# Mutational analysis of a minibinder against a bacterial restriction endonuclease

Target, a bacterial restriction endonuclease: MSTELELRRKWTLRAHGQQVVFIKKPIEHVHHVLMKAFLWALYLPAYPDLKVEVAIGDRYKPDVVSLDPADPHADPIFWGEAGQVSEAKTRSLVRRYRQTHFAIAKWKTGIHHIEANVAKALKGISLQAPVDILIFPEDSAERFISDGTIEITHDDLTWMRLGG

Starting binder, 70 residues: MSKRDEFEEAVDNYFTSDESREFGKELYKIIDEAKGDEEFHRRMRALLEKYKNSEDGRRALEIYRVVFGQ

A model of the two together, with the target as the first chain:
Amino acid sequence: MSTELELRRKWTLRAHGQQVVFIKKPIEHVHHVLMKAFLWALYLPAYPDLKVEVAIGDRYKPDVVSLDPADPHADPIFWGEAGQVSEAKTRSLVRRYRQTHFAIAKWKTGIHHIEANVAKALKGISLQAPVDILIFPEDSAERFISDGTIEITHDDLTWMRLGG
Amino acid sequence: MSKRDEFEEAVDNYFTSDESREFGKELYKIIDEAKGDEEFHRRMRALLEKYKNSEDGRRALEIYRVVFGQ
Repeated sequence: MSTELELRRKWTLRAHGQQVVFIKKPIEHVHHVLMKAFLWALYLPAYPDLKVEVAIGDRYKPDVVSLDPADPHADPIFWGEAGQVSEAKTRSLVRRYRQTHFAIAKWKTGIHHIEANVAKALKGISLQAPVDILIFPEDSAERFISDGTIEITHDDLTWMRLGG
Repeated sequence: MSKRDEFEEAVDNYFTSDESREFGKELYKIIDEAKGDEEFHRRMRALLEKYKNSEDGRRALEIYRVVFGQ
């Protein structure tokens, strides 16, 4: 990843006829911004109300989230997390939001390693909704973004679904 | 959101791959295990001193300073 991409603050990206703007923080890795954008693009068709970086009153702020439009205080329908997610955080979220569809995105990481870590976090929990694990290759920005437009599907990635 | 929650979020958003397995293991062990703020800050400062000459340690120190203030 070039230094210029690491310093880019404003990211205007498009998918499925929609546009989103991310403002990268100085202490945020550019891969985190990209993974948020890819999660948004991947899940927007299934969750048309998907929002980025919206706080929902939890101690944790979702990277992408779909809420019930009739009751935004109800449990989220979908929750996407990009980057490192500790065992304790994963267990807490899945235990608290038993019917929420979760997606966990990692950058350039072996999927079997992440699966094992997530399985450990979920030990003793009966899942009532899916937990997706998605791995983004190092060249994802070059492969999936063209002139600010994201074109990506699950078939482009190494991914798996647990539970559900 | 507590300052410890902000710190966890910031390190999650920065260390997005398995580039430093040993530092990362020690970092998340403190995040997950520390039972109060005194233990957390004591162990975190010791970790950051241990890794002060590494890129990961310097970046984690920057995050720590931004979240908790100097």

The site spanned several target loops and nearby helices. Binder helix 1 paired D5 and D12 with target R59 and K89, and placed N13 and Y14 beside target H29. In the following loop, binder T16 lay against target H31, H32, M35 and G83. Binder Y28 (helix 2) met target Q84 and S86, while binder I63 and V66 (helix 4) covered target I27.

All structures and binding effects were computed, not measured. Each candidate carried binder mutations made on the reference, the best design so far, and only improvements were carried forward.

(1) Variant E8D+Y14E had lower predicted affinity than the starting reference. In helix 1, E8 had grazed target R59 and Y60, and Y14 had rested against target E28 and H29. The candidate could not be placed reliably. Replacing a ring with a carboxylate beside target E28 may have been unfavorable.

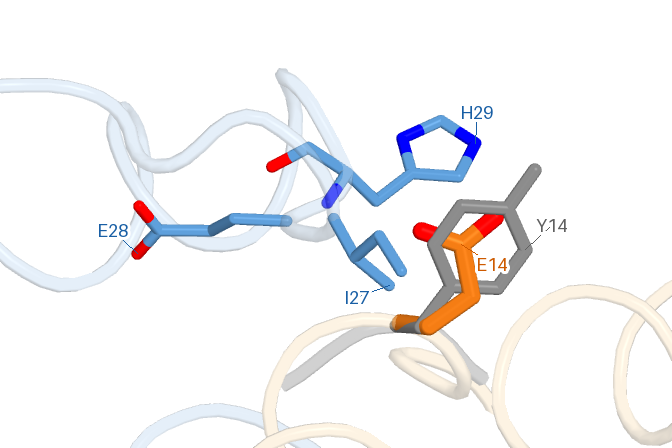
Y14E near target I27, E28 and H29, with the old side chain gray, the new one orange and target residues blue. Dashes in these pictures mark polar contacts in a single prediction; the description keeps to bonds found in a majority of the models.

(2) For N13L+D18A, the prediction was, in a word, neutral. L13 kept the backbone hydrogen bond to target H29 but traded target H32 for I27 and E28. Loop residue 18 left target T109 and H113 for a backbone bond to Q84. Gains and losses may have balanced.

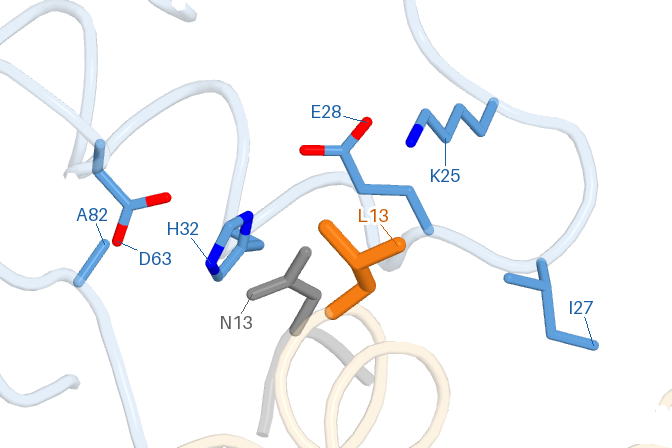
N13L with target K25, I27, E28 and H32.

(3) With M1Q+Y28H swapped in, the binder was predicted to bind like the reference. The N-terminus lost a marginal contact with target R59. H28 still lay against target Q84 and S86, suggesting that a smaller ring could serve there.

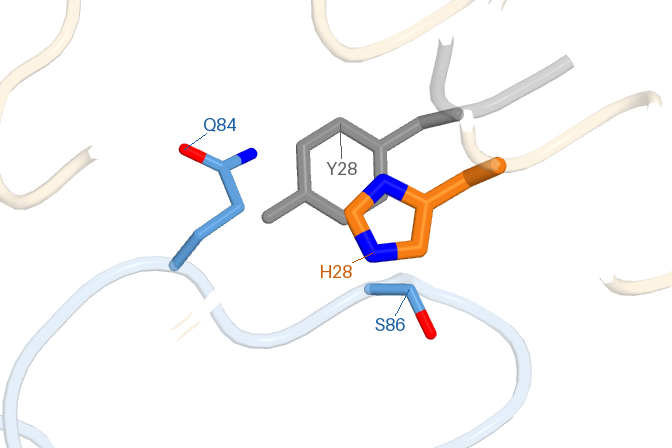
Y28H with target Q84 and S86.

(4) Variant R21Q+V66L roughly matched the reference in computed affinity. Position 21, in helix 2, gave up a faint contact with target H113, and L66 preserved the hydrophobic contact with target I27. Binder D12 disengaged from target Q84 without evident net cost.

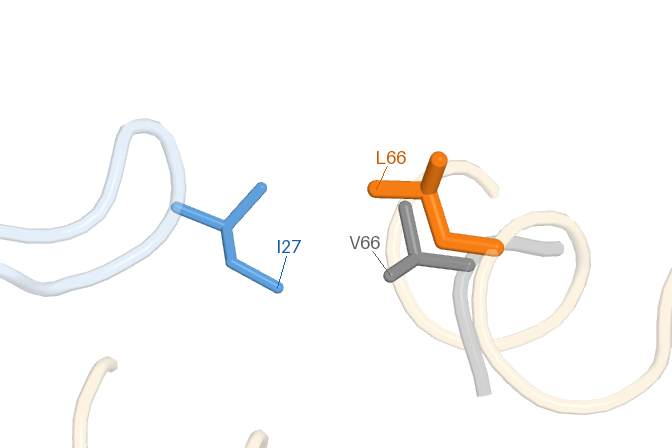
V66L with target I27.

(5) The predicted result of N13K+T16Y was worse. N13 had hydrogen-bonded to target H29 and H32, and T16 had nestled among target H31, H32 and M35. No dependable complex emerged; tyrosine may have been too large for the space threonine filled.

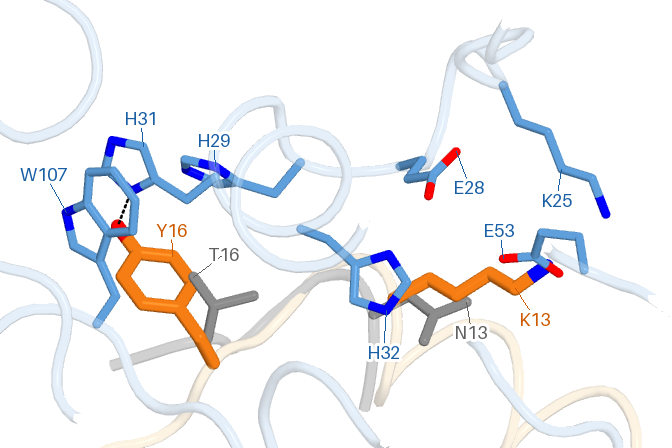
T16Y and N13K with target H29, H31, H32 and W107.

(6) Introducing N13K+T16F+Y28F gave a weaker predicted binder. Its placement was uncertain, including whether F28 still met target Q84 and S86. Crowding at position 16 was again plausible, but could not be separated from the effect of N13K.

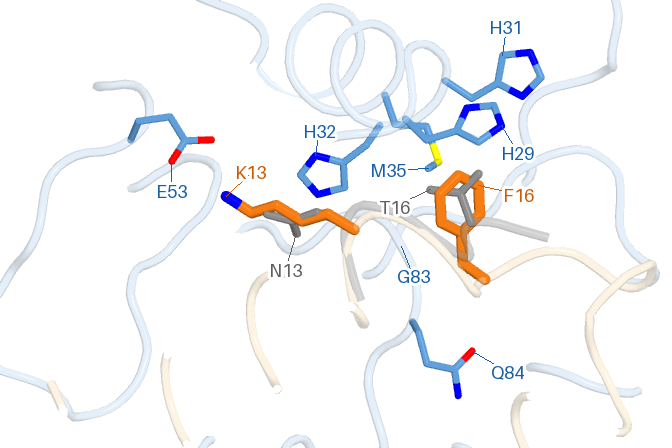
T16F and N13K with target H29, H31, H32 and M35.

(7) Variant D5S+S17N left modelled affinity about level with the reference. S5 lost the salt bridge to target R59. N17 bonded to the backbone of target W107 as binder T16 ceased to, and binder E19 paired with target K106, perhaps compensating.

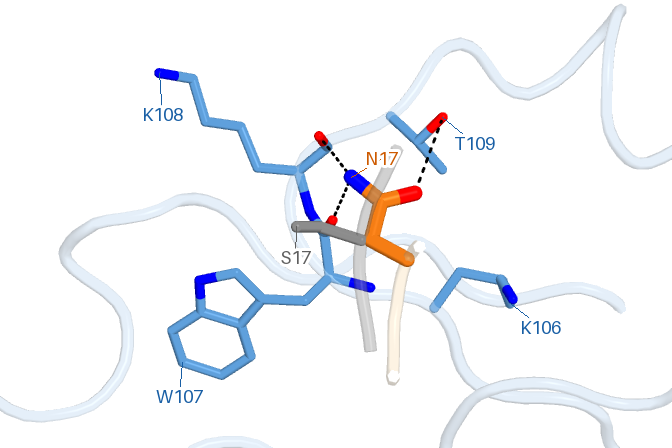
S17N with target K106, W107, K108 and T109.

(8) In a word, S17P+Y28R was predicted to be worse. S17 had brushed target W107 and T109, and Y28 had covered target Q84 and S86. No binding mode was resolved. Proline could have distorted the loop, or arginine could have substituted poorly for the ring.

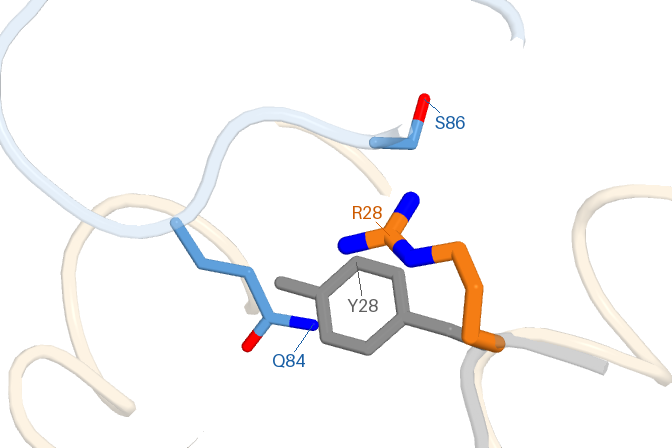
Y28R with target Q84 and S86.

(9) Swapping in Y14T+I63Y weakened predicted binding. The mutations removed the ring beside target E28 and H29 and enlarged a side chain facing target I27. Without a reliable complex, neither lost packing nor crowding could be singled out.

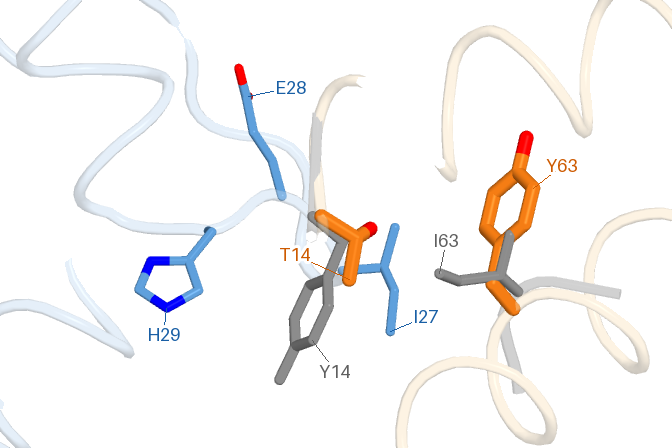
Y14T and I63Y with target I27, E28 and H29.

(10) Variant E8M+Y28L fell below the reference in computed affinity. It lacked both the acid near target R59 and K89 and the ring against target Q84 and S86. Either loss could have mattered; the new contacts remained undetermined.

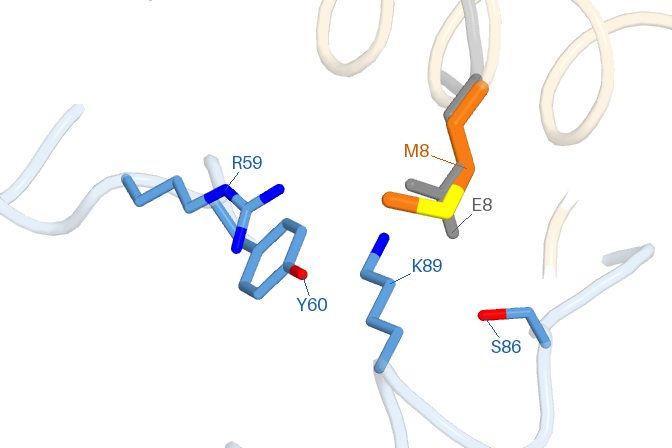
E8M with target R59, Y60, S86 and K89.

(11) The computed verdict on N13Y+T16Y+I63L was worse. The former contacts around target H32 and I27 gave way to no well-defined arrangement. As in candidates 5 and 6, an aromatic residue at position 16 was suspect, although position 13 had changed each time.

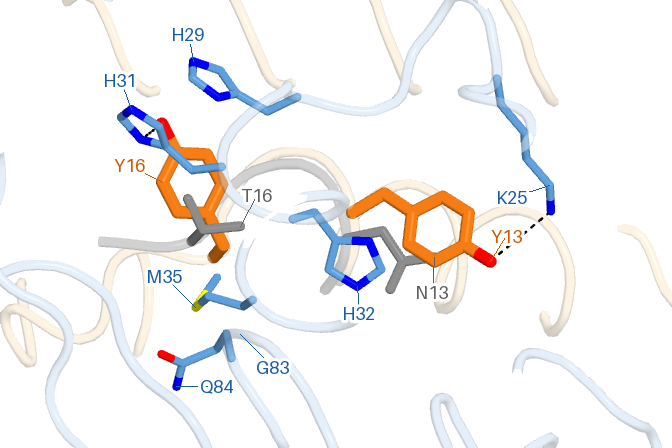
T16Y and N13Y with target H29, H31, H32 and M35.

(12) With D12Y+N13F in place, expected binding resembled that of the reference. Y12 lost the salt bridge to target K89, and the binder shifted. F13 took over contacts with target M35 and G83 from binder T16, suggesting that this patch could accept a ring after rearrangement.

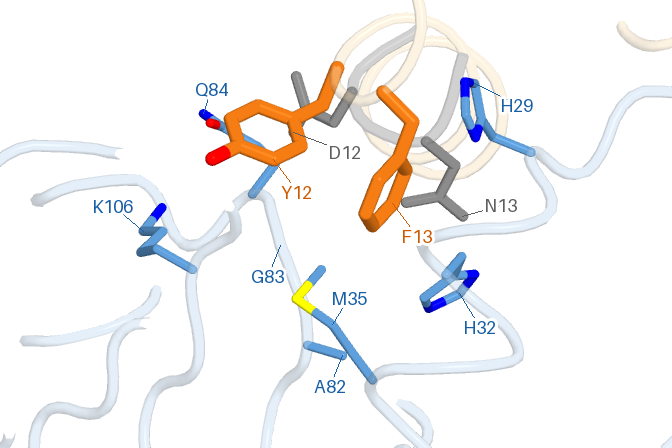
N13F and D12Y with target H29, H32, M35, G83 and Q84, the old binder superposed on the new pose.

(13) Variant T16V+R21Q+D32H increased predicted affinity and became the reference. V16 kept the backbone bond to target W107 and added packing against target H29 and W107. Valine is threonine's size but nonpolar, which plausibly suited this pocket. Binder H32, in helix 2, settled against target A88, while Q21 only skimmed target H113. No mutation's contribution was isolated.

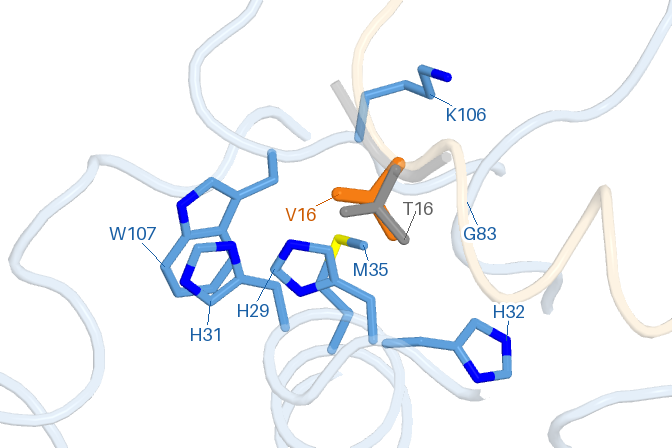
T16V with target H29, H31, H32, M35 and W107.

(14) Summed up in a word, the prediction for E9V+N13H+E19R was worse. H13 kept contact with target H29 and H32 but lacked the hydrogen bond to the latter. Neither V9 nor R19 engaged the target steadily. The cost may have been indirect, since binder E8, F15 and V16 lost interactions with target R59, Q84 and W107, respectively.

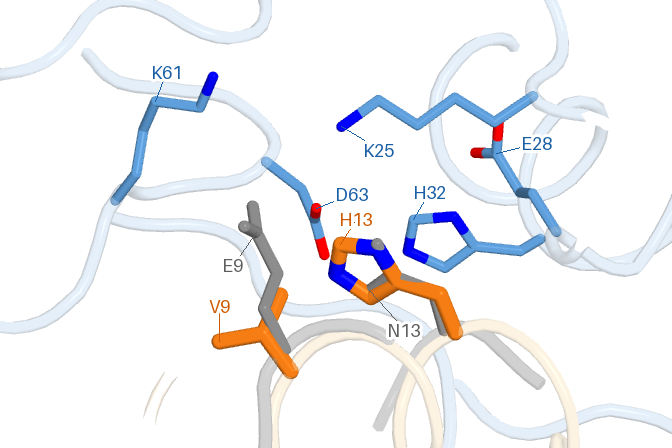
N13H and E9V with target K25, E28, H32 and K61.

(15) Substituting E9D+S17G produced a stronger predicted binder, which became the reference. Position 9, previously only skirting target K25 and K61, formed a salt bridge with target R59. G17 replaced serine's light contacts with a backbone hydrogen bond to target T109, possibly because glycine allows more backbone conformations. Either mutation could have contributed.

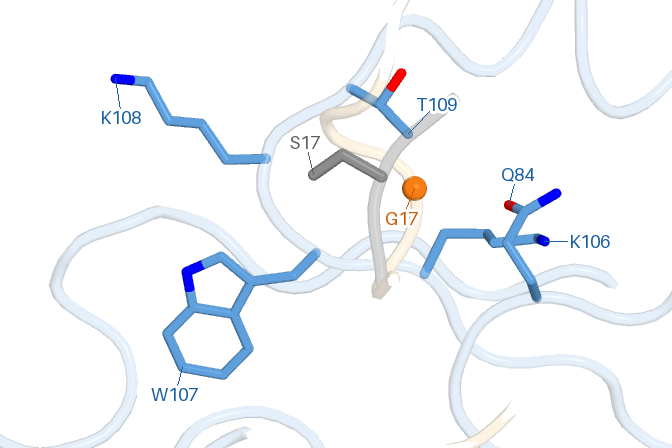
S17G with target Q84, K106, W107, K108 and T109.

(16) Variant N13E+F15L+E62K had about the same modelled affinity as the reference. E13 came close to the acidic target residues E28 and E53, and loop residue 15 lost its backbone bond to target Q84. Closer contact between binder K62 and target I27, and a bond from binder D18 to target H113, may have offset this.

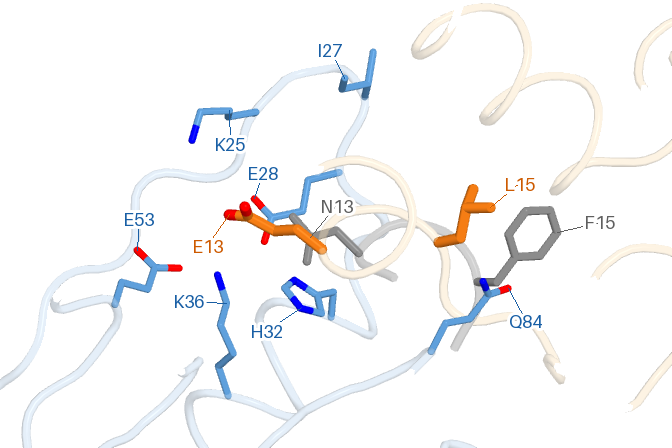
N13E and F15L with target E28, H32, E53 and Q84.

(17) M1Y+D9R+Y14L was, in short, far worse by prediction. Y1 gained contacts with target D58 and R59, but D9R replaced the salt bridge to target R59 with a like charge. L14 retained target I27 but lost E28, and binder G17 released target T109. Charge reversal was a likely, though unisolated, contributor.

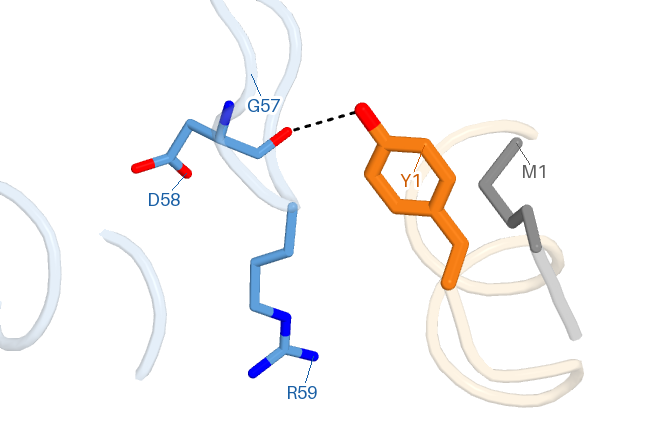
M1Y with target G57, D58 and R59.

(18) With V11L+G24L swapped in, the binder was predicted to be far stronger and became the reference. The contacts did not explain this: position 11 stayed clear of the target, L24 only grazed target Q84, and binder N13 lost its hydrogen bond to target H32. The leucines may have stabilized helices 1 and 2, since leucine favors helices more than valine or glycine does.

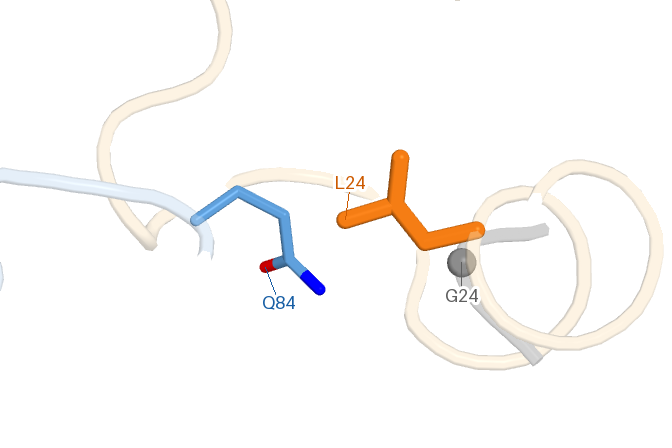
G24L with target Q84.

Candidate 18 was the best design overall, with far stronger predicted binding than the start and a confidently modelled interface. It carried E9D+V11L+T16V+S17G+R21Q+G24L+D32H.

Final binder: MSKRDEFEDALDNYFVGDESQEFLKELYKIIHEAKGDEEFHRRMRALLEKYKNSEDGRRALEIYRVVFGQ

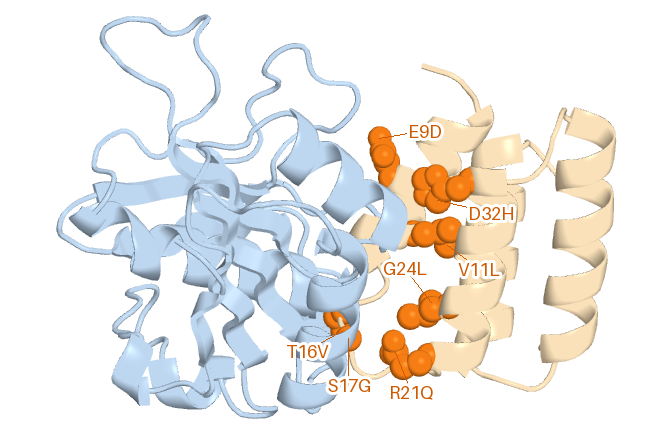
The final complex, with the target pale blue, the binder pale orange and side chains that differ from the start as orange spheres.

The predictions favored an acidic face on binder helix 1, with D5, E8 and D9 around target R59 and D12 opposite target K89, although the acids at 5 and 12 were each replaced in a neutral candidate. At the center, binder N13, F15, V16 and G17 made backbone hydrogen bonds to target H29, Q84, W107 and T109, respectively. The preferred loop had a compact nonpolar side chain at 16 and glycine at 17, while position 13 tolerated several chemistries.

Around this center, the predictions favored binder rings at 14 and 28, against target H29 and Q84, histidine at 32 near target S86 and A88, aliphatic residues at 63 and 66 over target I27, and leucines at 11 and 24. They argued against aromatic bulk at binder position 16, proline at 17, positive charge at 9, and loss of the rings at 14 or 28, although each of these was tested only alongside other mutations.